# Nanobody mutations against a DUF4176 protein

The target is a DUF4176 domain-containing protein from Butyrivibrio.

Target sequence: MEKILPIGSVVKVKNLKKYMMIFGYLQSHGAHPDVCFDYVGVPYPEGNIDLRAHFGFQRSDIEQVVFEGYRDDDFEGIEKLFEIKDTYMKEKRKGEENQ

Starting nanobody, numbered sequentially along the chain: QVKLQQSGGGLVQPGGSLRLSCAASESLLDFLFVGWYRQAPGNQRELVATIEGPGYPSYADSVKGRFTISRDNAKNTVYLQMNNLEPGDTAVYYCNLGYISADAEFEEYWGQGTQVTVSS

Predicted starting complex, target first:
């Protein structure tokens, strides 16, 4: 399982020059209600200044981790949620292939 | 100041295709939002297609499966490929790009508009 980044991490996301700060997890966002994004970010350094500048993105969209945020034992719960999502996506895909 | 130059419209028969272009004077990597809107006479401007974040496209229900939004970062150009055009697609099409200025404000820029006319 890929390393899950904590809230406050700053990343370079493909196709965007501005860095994004991770500020949420496992959410639908914007015009994509059917997509569960791994992360939701706000622009760095401006932060949450305008709702139109929030974006969802996946782990695979990250080109560079510029700064890794704080994590402690409480973060284990977030990692477990991602494990549940990853397992669900594997079982869903496997079920579709067998049909 | 960002300048957007549109091209590619015109008159086409039903079932035909057109590709609209919107060339930006700045790198597309500077924009957090790119989109296409259209406005028919007597109507309000409506969103047609958008690309958010790293490249997640979304479409109005009326154009799904017929229109495709894309970007070419090397040419700083956003495209709208329009296939199987219908008379109801007749409108002026506008590209719209959004970014955060040096003053930490969200700003939007609009192209000049491109007429698309679908009639036999």
């Amino acid at each position: 399982m890929e390393k899950i980044l904590p809230i406050g991490s700053v990343v370079k996301v493909k196709n965007l020059k501005k860095y994004m700060m991770i500020f949420g997890y496992l959410q639908s966002h914007g015009a994509h209600p059917d997509v569960c994004f791994d992360y939701v970010g706000v622009p760095y350094p401006e932060g949450n200044i305008d709702l139109r500048a929030h974006f969802g993105f996946q782990r695979s969209d990250i080109e560079q981790v510029v700064f890794e945020g704080y994590r402690d034992d409480d973060f284990e719960g977030i990692e477990k949620l991602f494990e549940i999502k990853d397992t669900y996506m594997k079982e869903k895909r496997k079920g579709e292939e067998n049909q | 100041q960002v300048k957007l130059q549109q091209s590619g419209g015109g008159l086409v028969q039903p079932g035909g295709s057109l590709r609209l272009s919107c060339a930006a004077s700045e790198s597309l990597l500077d924009f957090l939002f790119v989109g296409w809107y259209r406005q028919a006479p007597g109507n309000q401007r409506e969103l047609v297609a958008t690309i958010e974040g790293p490249g997640y496209p979304s479409y109005a229900d009326s154009v799904k499966g017929r229109f495709t939004i894309s970007r070419d970062n090397a040419k700083n150009t956003v495209y709208l490929q329009m296939n199987n055009l219908e008379p109801g697609d007749t409108a002026v099409y506008y590209c719209n790009l959004g970014y955060i200025s040096a003053d930490a404000e969200f700003e939007e820029y609009w192209g000049q508009g491109t007429q698309v006319t679908v009639s036999s």

All structures and binding outcomes here are computer predictions, not measurements.

## 1. A104→K

A104→K in CDR3 was predicted to be neutral. The alanine had only grazed target E46 and I49. The lysine reached E46 and formed a salt bridge, but it also came near the like charge of target K18, which may have cancelled the benefit. The starting nanobody remained the parent.

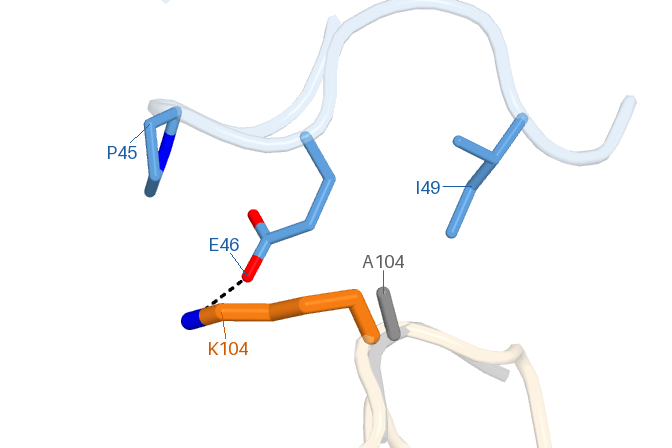
A104→K beside target P45, E46 and I49, with the old side chain gray, the new one orange and target residues blue. Throughout, dashed lines are the polar contacts of just the one model drawn; the description keeps to bonds found in a majority of the models.

## 2. F31→R/P54→F

F31→R/P54→F ranked far lower, and the model could not place the nanobody reliably. F31 in CDR1 had hardly touched target L16, whereas P54 in CDR2 had nestled against target V13, K14, F57 and D61, its backbone hydrogen-bonded to target N15. A phenyl ring may not fit that site, though the arginine could also have been responsible.

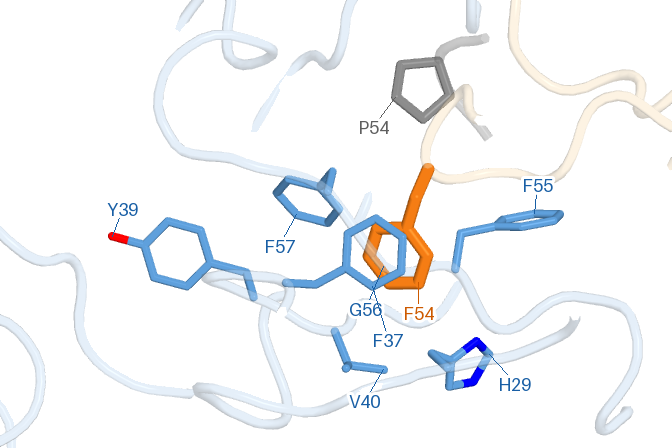
P54→F laid onto the parent's pose, near target F37, F55, G56 and F57.

## 3. F31→L/G53→Q

With F31→L/G53→Q, the nanobody was much less likely to bind, by the model, and had no dependable pose. Both original residues had brushed target L16, and G53 also lay near target F55. Glutamine may have been too long or polar for that hydrophobic spot, or F31 may have been supporting its own loop.

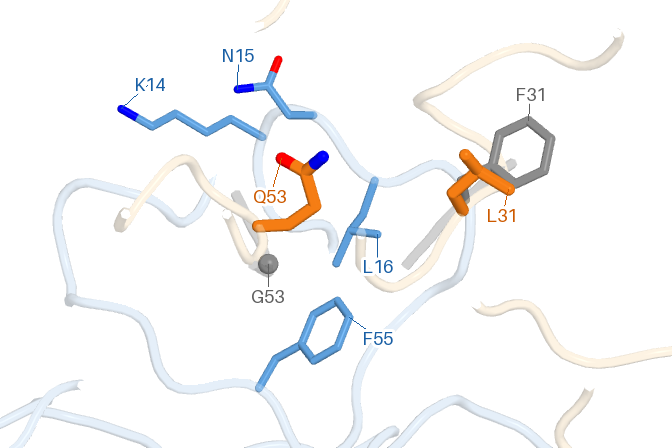
F31→L/G53→Q near target K14, N15, L16 and F55.

## 4. L32→G/F33→Y

L32→G/F33→Y, in and beside CDR1, ranked level with the parent and was not kept. Glycine gave up the leucine's packing against target A53 and F55, while the tyrosine stayed as marginal to F55 as the phenylalanine had been. Binder I100 picked up target A53, perhaps compensating in part. The leucine appeared dispensable in this setting.

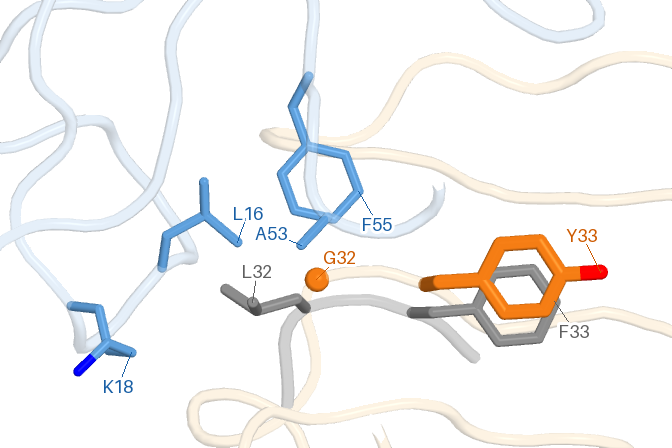
L32→G/F33→Y with target L16, K18, A53 and F55.

## 5. Y56→W

Y56→W in CDR2 left predicted binding about the same, and the parent stood. Tyrosine had rested against target H32, F37 and D61, while tryptophan lay against target V35, F37 and Q58. Both hydrogen-bonded to D61 and, through the backbone, to H32. The site seemed to accept either large aromatic side chain bearing a hydrogen-bond donor.

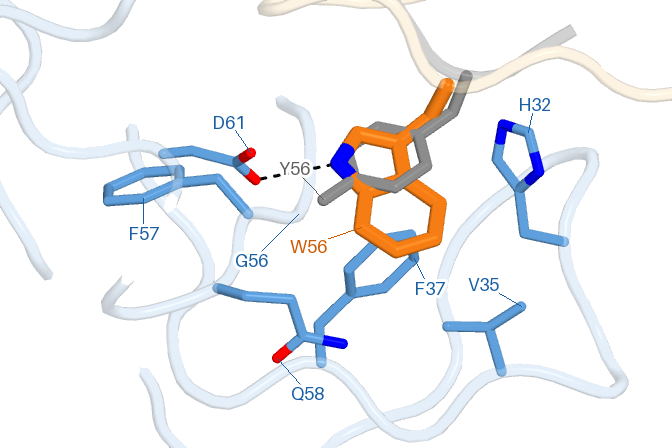
Y56→W among target H32, V35, F37, Q58 and D61.

## 6. P57→I

P57→I in CDR2 was predicted to stabilize the complex and became the parent. Neither side chain did more than skim target H32, so the gain was probably indirect. Binder P54 now met target F55, Y56 met target F57, and L32 moved from F55 to target L16, although E52 lost F55 and framework N73 lost its hydrogen bond to target N15. Removing proline's backbone constraint may have let the loop settle differently.

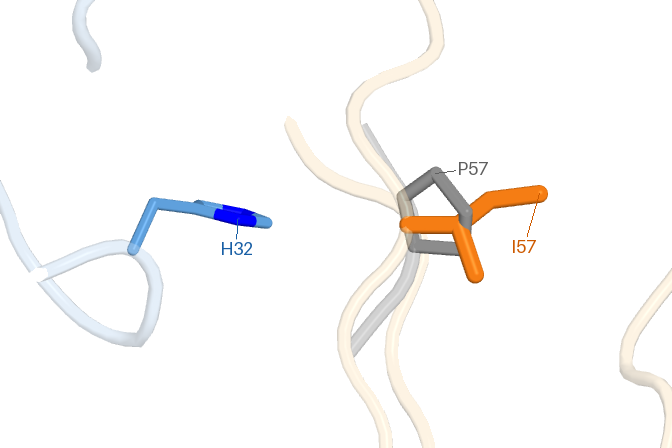
P57→I next to target H32.

## 7. E52→D/S58→R

E52→D/S58→R was predicted to be strongly deleterious, and no credible complex emerged. In the parent's CDR2, E52 had lain just within reach of target H32, while S58 sat against target A31 and hydrogen-bonded to its backbone. Arginine may have crowded that close approach, but an effect of the shorter aspartate could not be excluded.

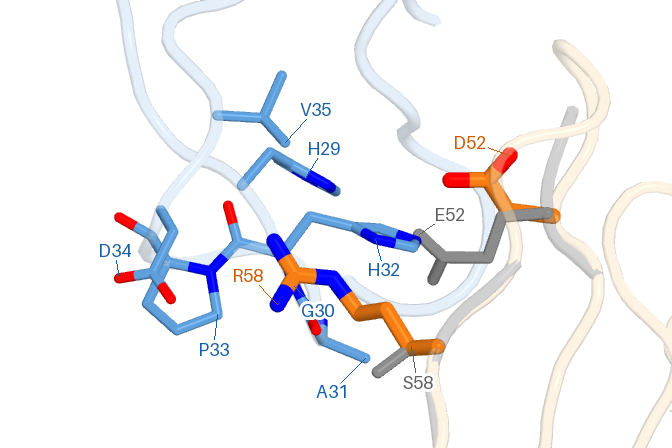
E52→D/S58→R laid onto the parent's pose, beside target G30, A31, H32 and P33.

## 8. I57→P/I100→L

I57→P/I100→L ranked lower. In CDR3, leucine kept the isoleucine's contacts with target P43, E46 and I49 but lost target K18. With proline back at 57, binder L32 lost target L16 and Y56 lost target F57, undoing contacts gained in design 6. The reversion alone could account for the drop, so little could be concluded about the leucine.

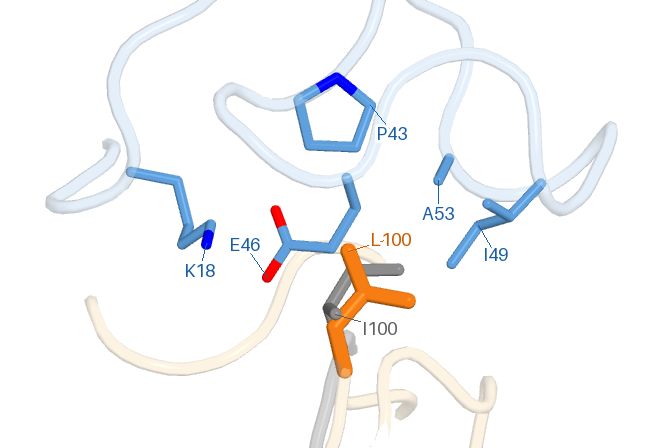
I100→L among target K18, P43, E46, I49 and A53.

## 9. D30→S/Y56→H

D30→S/Y56→H was predicted to destabilize the complex. Serine in CDR1 could not replace the aspartate's salt bridge to target K17. Histidine still touched target F37 and hydrogen-bonded to target D61, but its smaller ring no longer covered target H32 or F57. The lost charge pair, the reduced packing or both could explain the result.

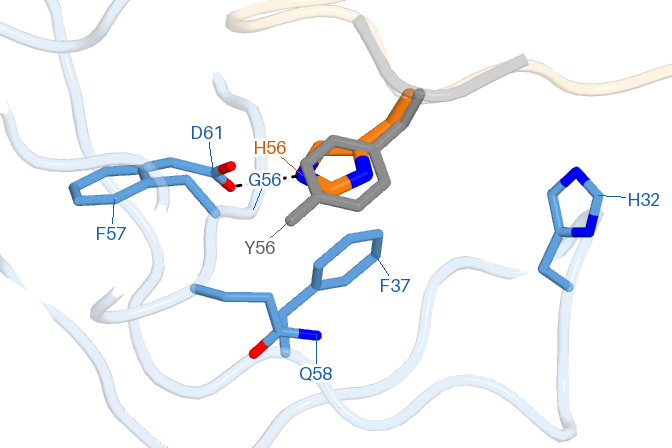
Y56→H with target H32, F37, F57 and D61.

## 10. F31→Y/F106→N

F31→Y/F106→N fell far below the parent in rank, with no trustworthy binding mode. F106 in CDR3 had lain across target D50, R52 and A53, a surface that a small amide would probably cover poorly. F31 had made little target contact, yet every design replacing it had now ranked far lower. Each carried another mutation, so its importance remained a suspicion.

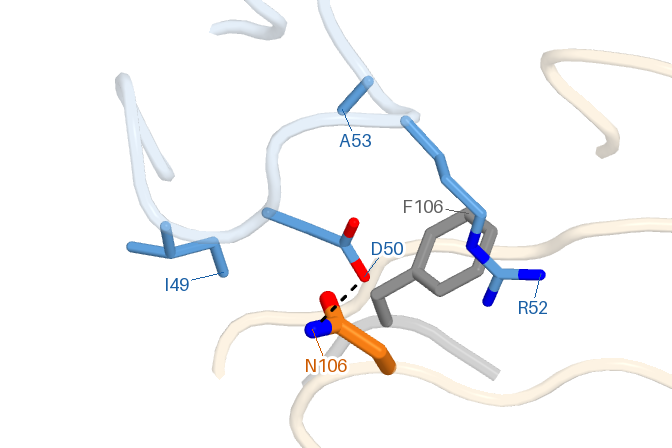
F106→N near target I49, D50, R52 and A53.

## 11. L32→Y/G53→V

L32→Y/G53→V was predicted to be beneficial and was carried forward. Where leucine had touched target L16 and A53, tyrosine spanned target L16, K18, P43 and F55. Valine packed against L16 and F55, placing a compact hydrophobic group where glycine had offered none. Binder N73 regained its hydrogen bond to target N15, while P54, Y56 and I100 lost some packing. Better coverage of the L16/F55 patch plausibly helped, though the mutations could not be credited separately.

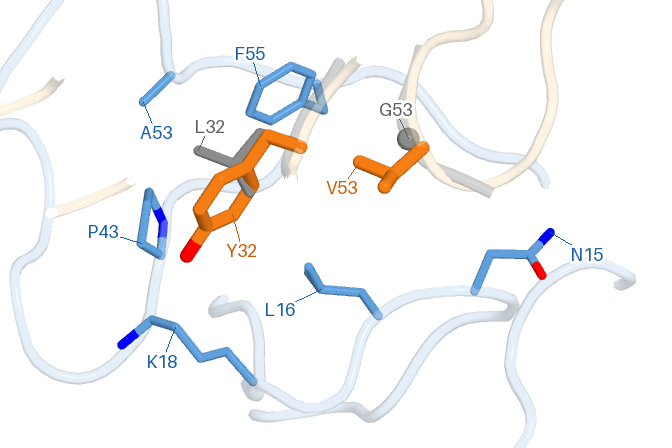
L32→Y/G53→V against target L16, K18, P43 and F55.

## 12. L29→E/V53→H

The model judged L29→E/V53→H far less likely to bind and found no convincing pose. L29 in CDR1 had leaned on target N15 and K17, with a backbone-to-backbone hydrogen bond to K17. Glutamate put a charge in place of that nonpolar surface, while histidine brought a bulkier, polar ring to valine's site on target L16 and F55. Either could have disrupted the fit.

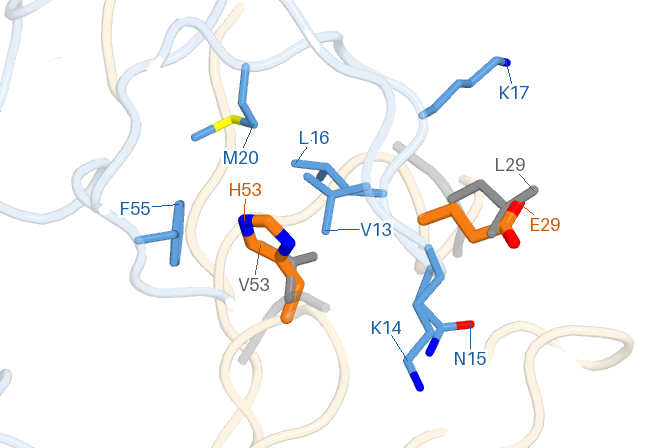
L29→E/V53→H near target N15, L16, K17 and F55.

## 13. Y32→L/F33→I

Y32→L/F33→I ranked higher and became the parent. The restored leucine kept target L16 and F55 but gave up K18 and P43, and neither residue at 33 touched the target consistently. Binder I100 recovered target K18, whereas F106 lost target A53 and E108 lost its salt bridge to target R52. These contacts did not explain the gain. It did show that tyrosine at 32 was unnecessary once V53 and I33 were present.

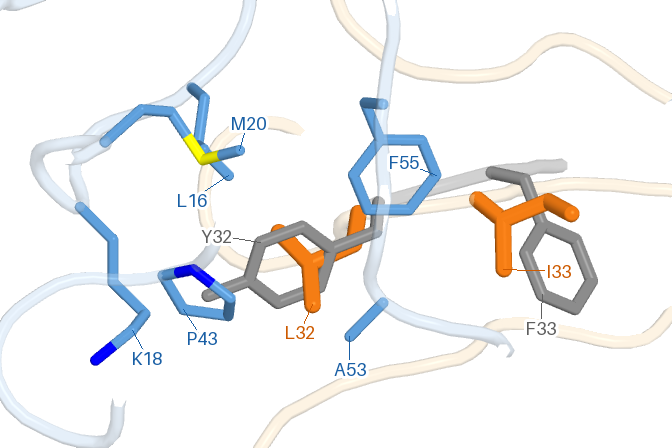
Y32→L/F33→I with target L16, K18, P43 and F55.

## 14. D30→E/Y56→S

D30→E/Y56→S was predicted to be deleterious. Glutamate preserved the salt bridge to target K17, but serine touched only target H32, losing the tyrosine's packing on target F37 and D61 and its hydrogen bond to D61. The missing ring was the likelier cause, in keeping with the tolerance of tryptophan and the decline in the histidine design.

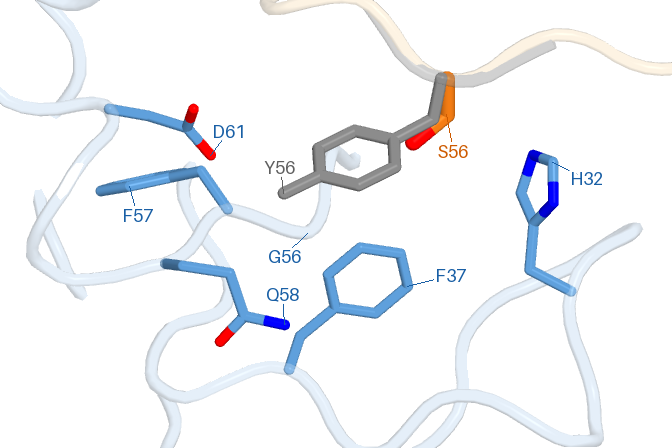
Y56→S facing target H32, F37, F57 and D61.

## 15. S58→P

S58→P ranked below the parent. Proline pressed against target A31 and H32, which serine had only grazed in this parent, but binder V53 lost its packing on target F55. The constrained backbone may have shifted CDR2, trading a central hydrophobic contact for peripheral ones.

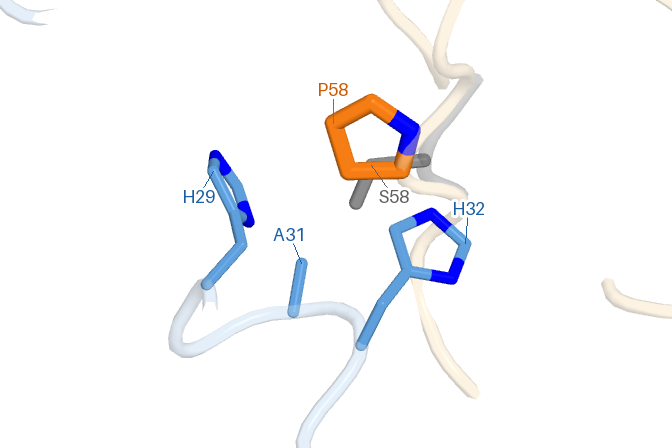
S58→P beside target H29, A31 and H32.

## 16. V53→Y/Y56→Q

V53→Y/Y56→Q was predicted to destabilize the complex severely, leaving its geometry uncertain. Tyrosine at 53 probably needed more room than valine had occupied against target L16 and F55. Glutamine at 56 removed the ring that had rested on target H32, F37 and D61. Both echoed earlier unfavorable designs, and their effects could not be separated.

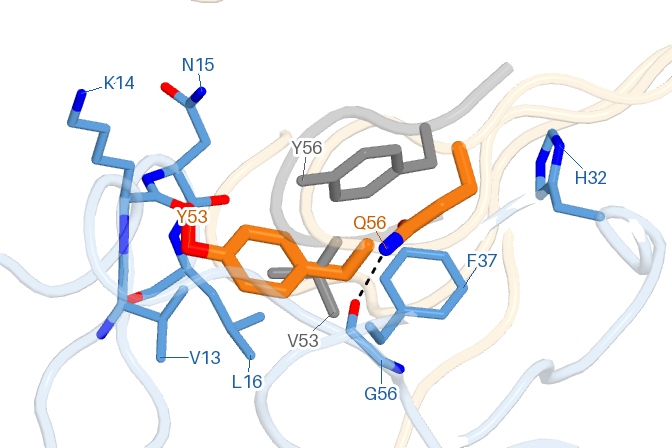
V53→Y/Y56→Q near target N15, L16, H32 and F37.

## 17. L28→Y

L28→Y in CDR1 made binding less likely, by the model. Leucine had skirted target N15, and tyrosine made only a glancing contact with target K17. Meanwhile, binder D30 lost its salt bridge to K17. The larger ring may have disturbed that pairing without adding useful packing of its own.

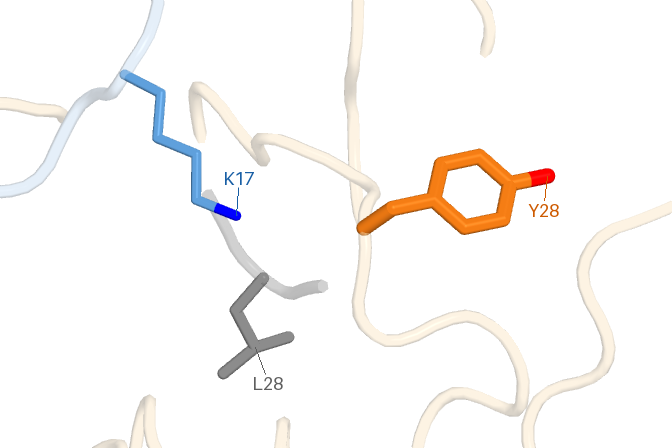
L28→Y near target K17, with the parent laid onto the new pose.

## 18. V53→M/I100→H

V53→M/I100→H ranked much lower, and the nanobody could not be positioned with confidence. Methionine is hydrophobic but longer than valine, and may have overfilled the space at target L16 and F55. Histidine replaced an isoleucine that had fitted among target K18, P43, E46 and I49, where a flat, polar ring might also sit badly.

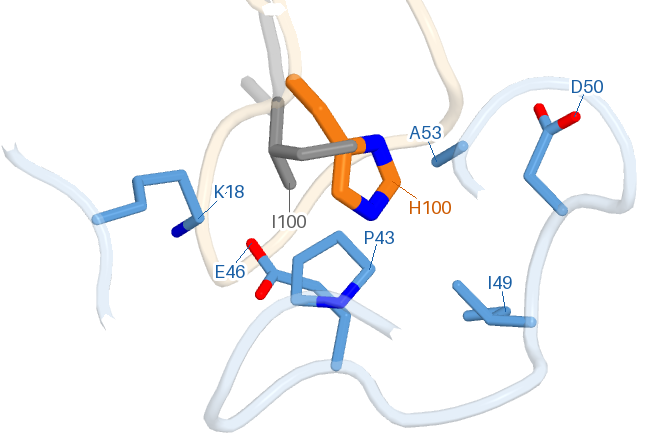
V53→M/I100→H, showing position 100 among target K18, P43, E46 and I49.

## 19. L29→S/V53→G

L29→S/V53→G was predicted to weaken the complex. Serine kept the backbone hydrogen bond to target K17 and touched target L16, but lost the leucine's packing on target N15 and K17. Glycine left L16 and F55 largely without valine's cover. New contacts from binder L32 and F106 to target A53, and from framework R71 to target N15, apparently did not make up the difference.

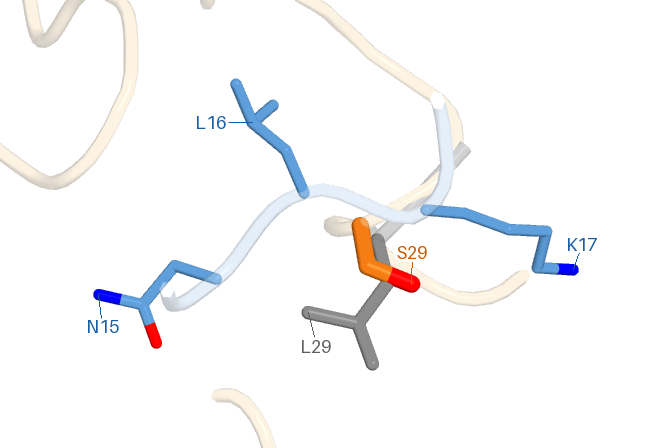
L29→S beside target N15, L16 and K17.

## The best design and what the target favors

Design 13 was the best overall. It differed from the start by F33→I/G53→V/P57→I, ranked far higher, and had a confidently predicted interface.

Its sequence: QVKLQQSGGGLVQPGGSLRLSCAASESLLDFLIVGWYRQAPGNQRELVATIEVPGYISYADSVKGRFTISRDNAKNTVYLQMNNLEPGDTAVYYCNLGYISADAEFEEYWGQGTQVTVSS

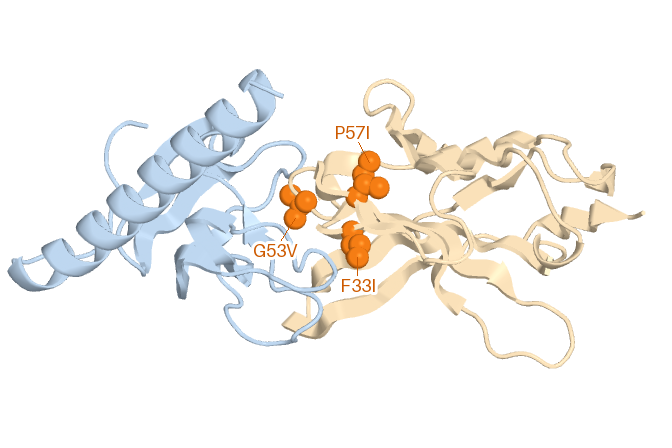
The final complex, with the target pale blue, the binder pale orange and the side chains that differ from the start as orange spheres.

The predictions favored compact hydrophobic coverage of target L16 and F55, supplied by binder V53 and L32. Glycine at 53 allowed a pose, but every design with glutamine, histidine, tyrosine or methionine there ranked far lower, always alongside another mutation. Nearby, the best design kept P54 against target V13, K14, F57 and D61. Position 56 was best served by a large aromatic hydrogen-bond donor, tyrosine or tryptophan, reaching target F37 and D61. Isoleucine at 57 was the only mutation predicted to help on its own, probably through loop shape, and proline was disfavored at both 57 and 58.

In CDR1, the predictions favored leucine at 29 against target N15 and K17, and an acidic residue at 30 to pair with K17. Isoleucine at 33 belonged to the best design without a steady contact of its own. In CDR3, they supported keeping hydrophobic I100 against target K18, P43, E46 and I49, and aromatic F106 over target D50 and R52, although neither was varied alone. An added salt bridge from position 104 brought no predicted gain.

The changes to avoid, by these predictions, were long or bulky side chains at 53, small or nonaromatic ones at 56, tyrosine at 28 and, less certainly, any replacement of F31 or P54.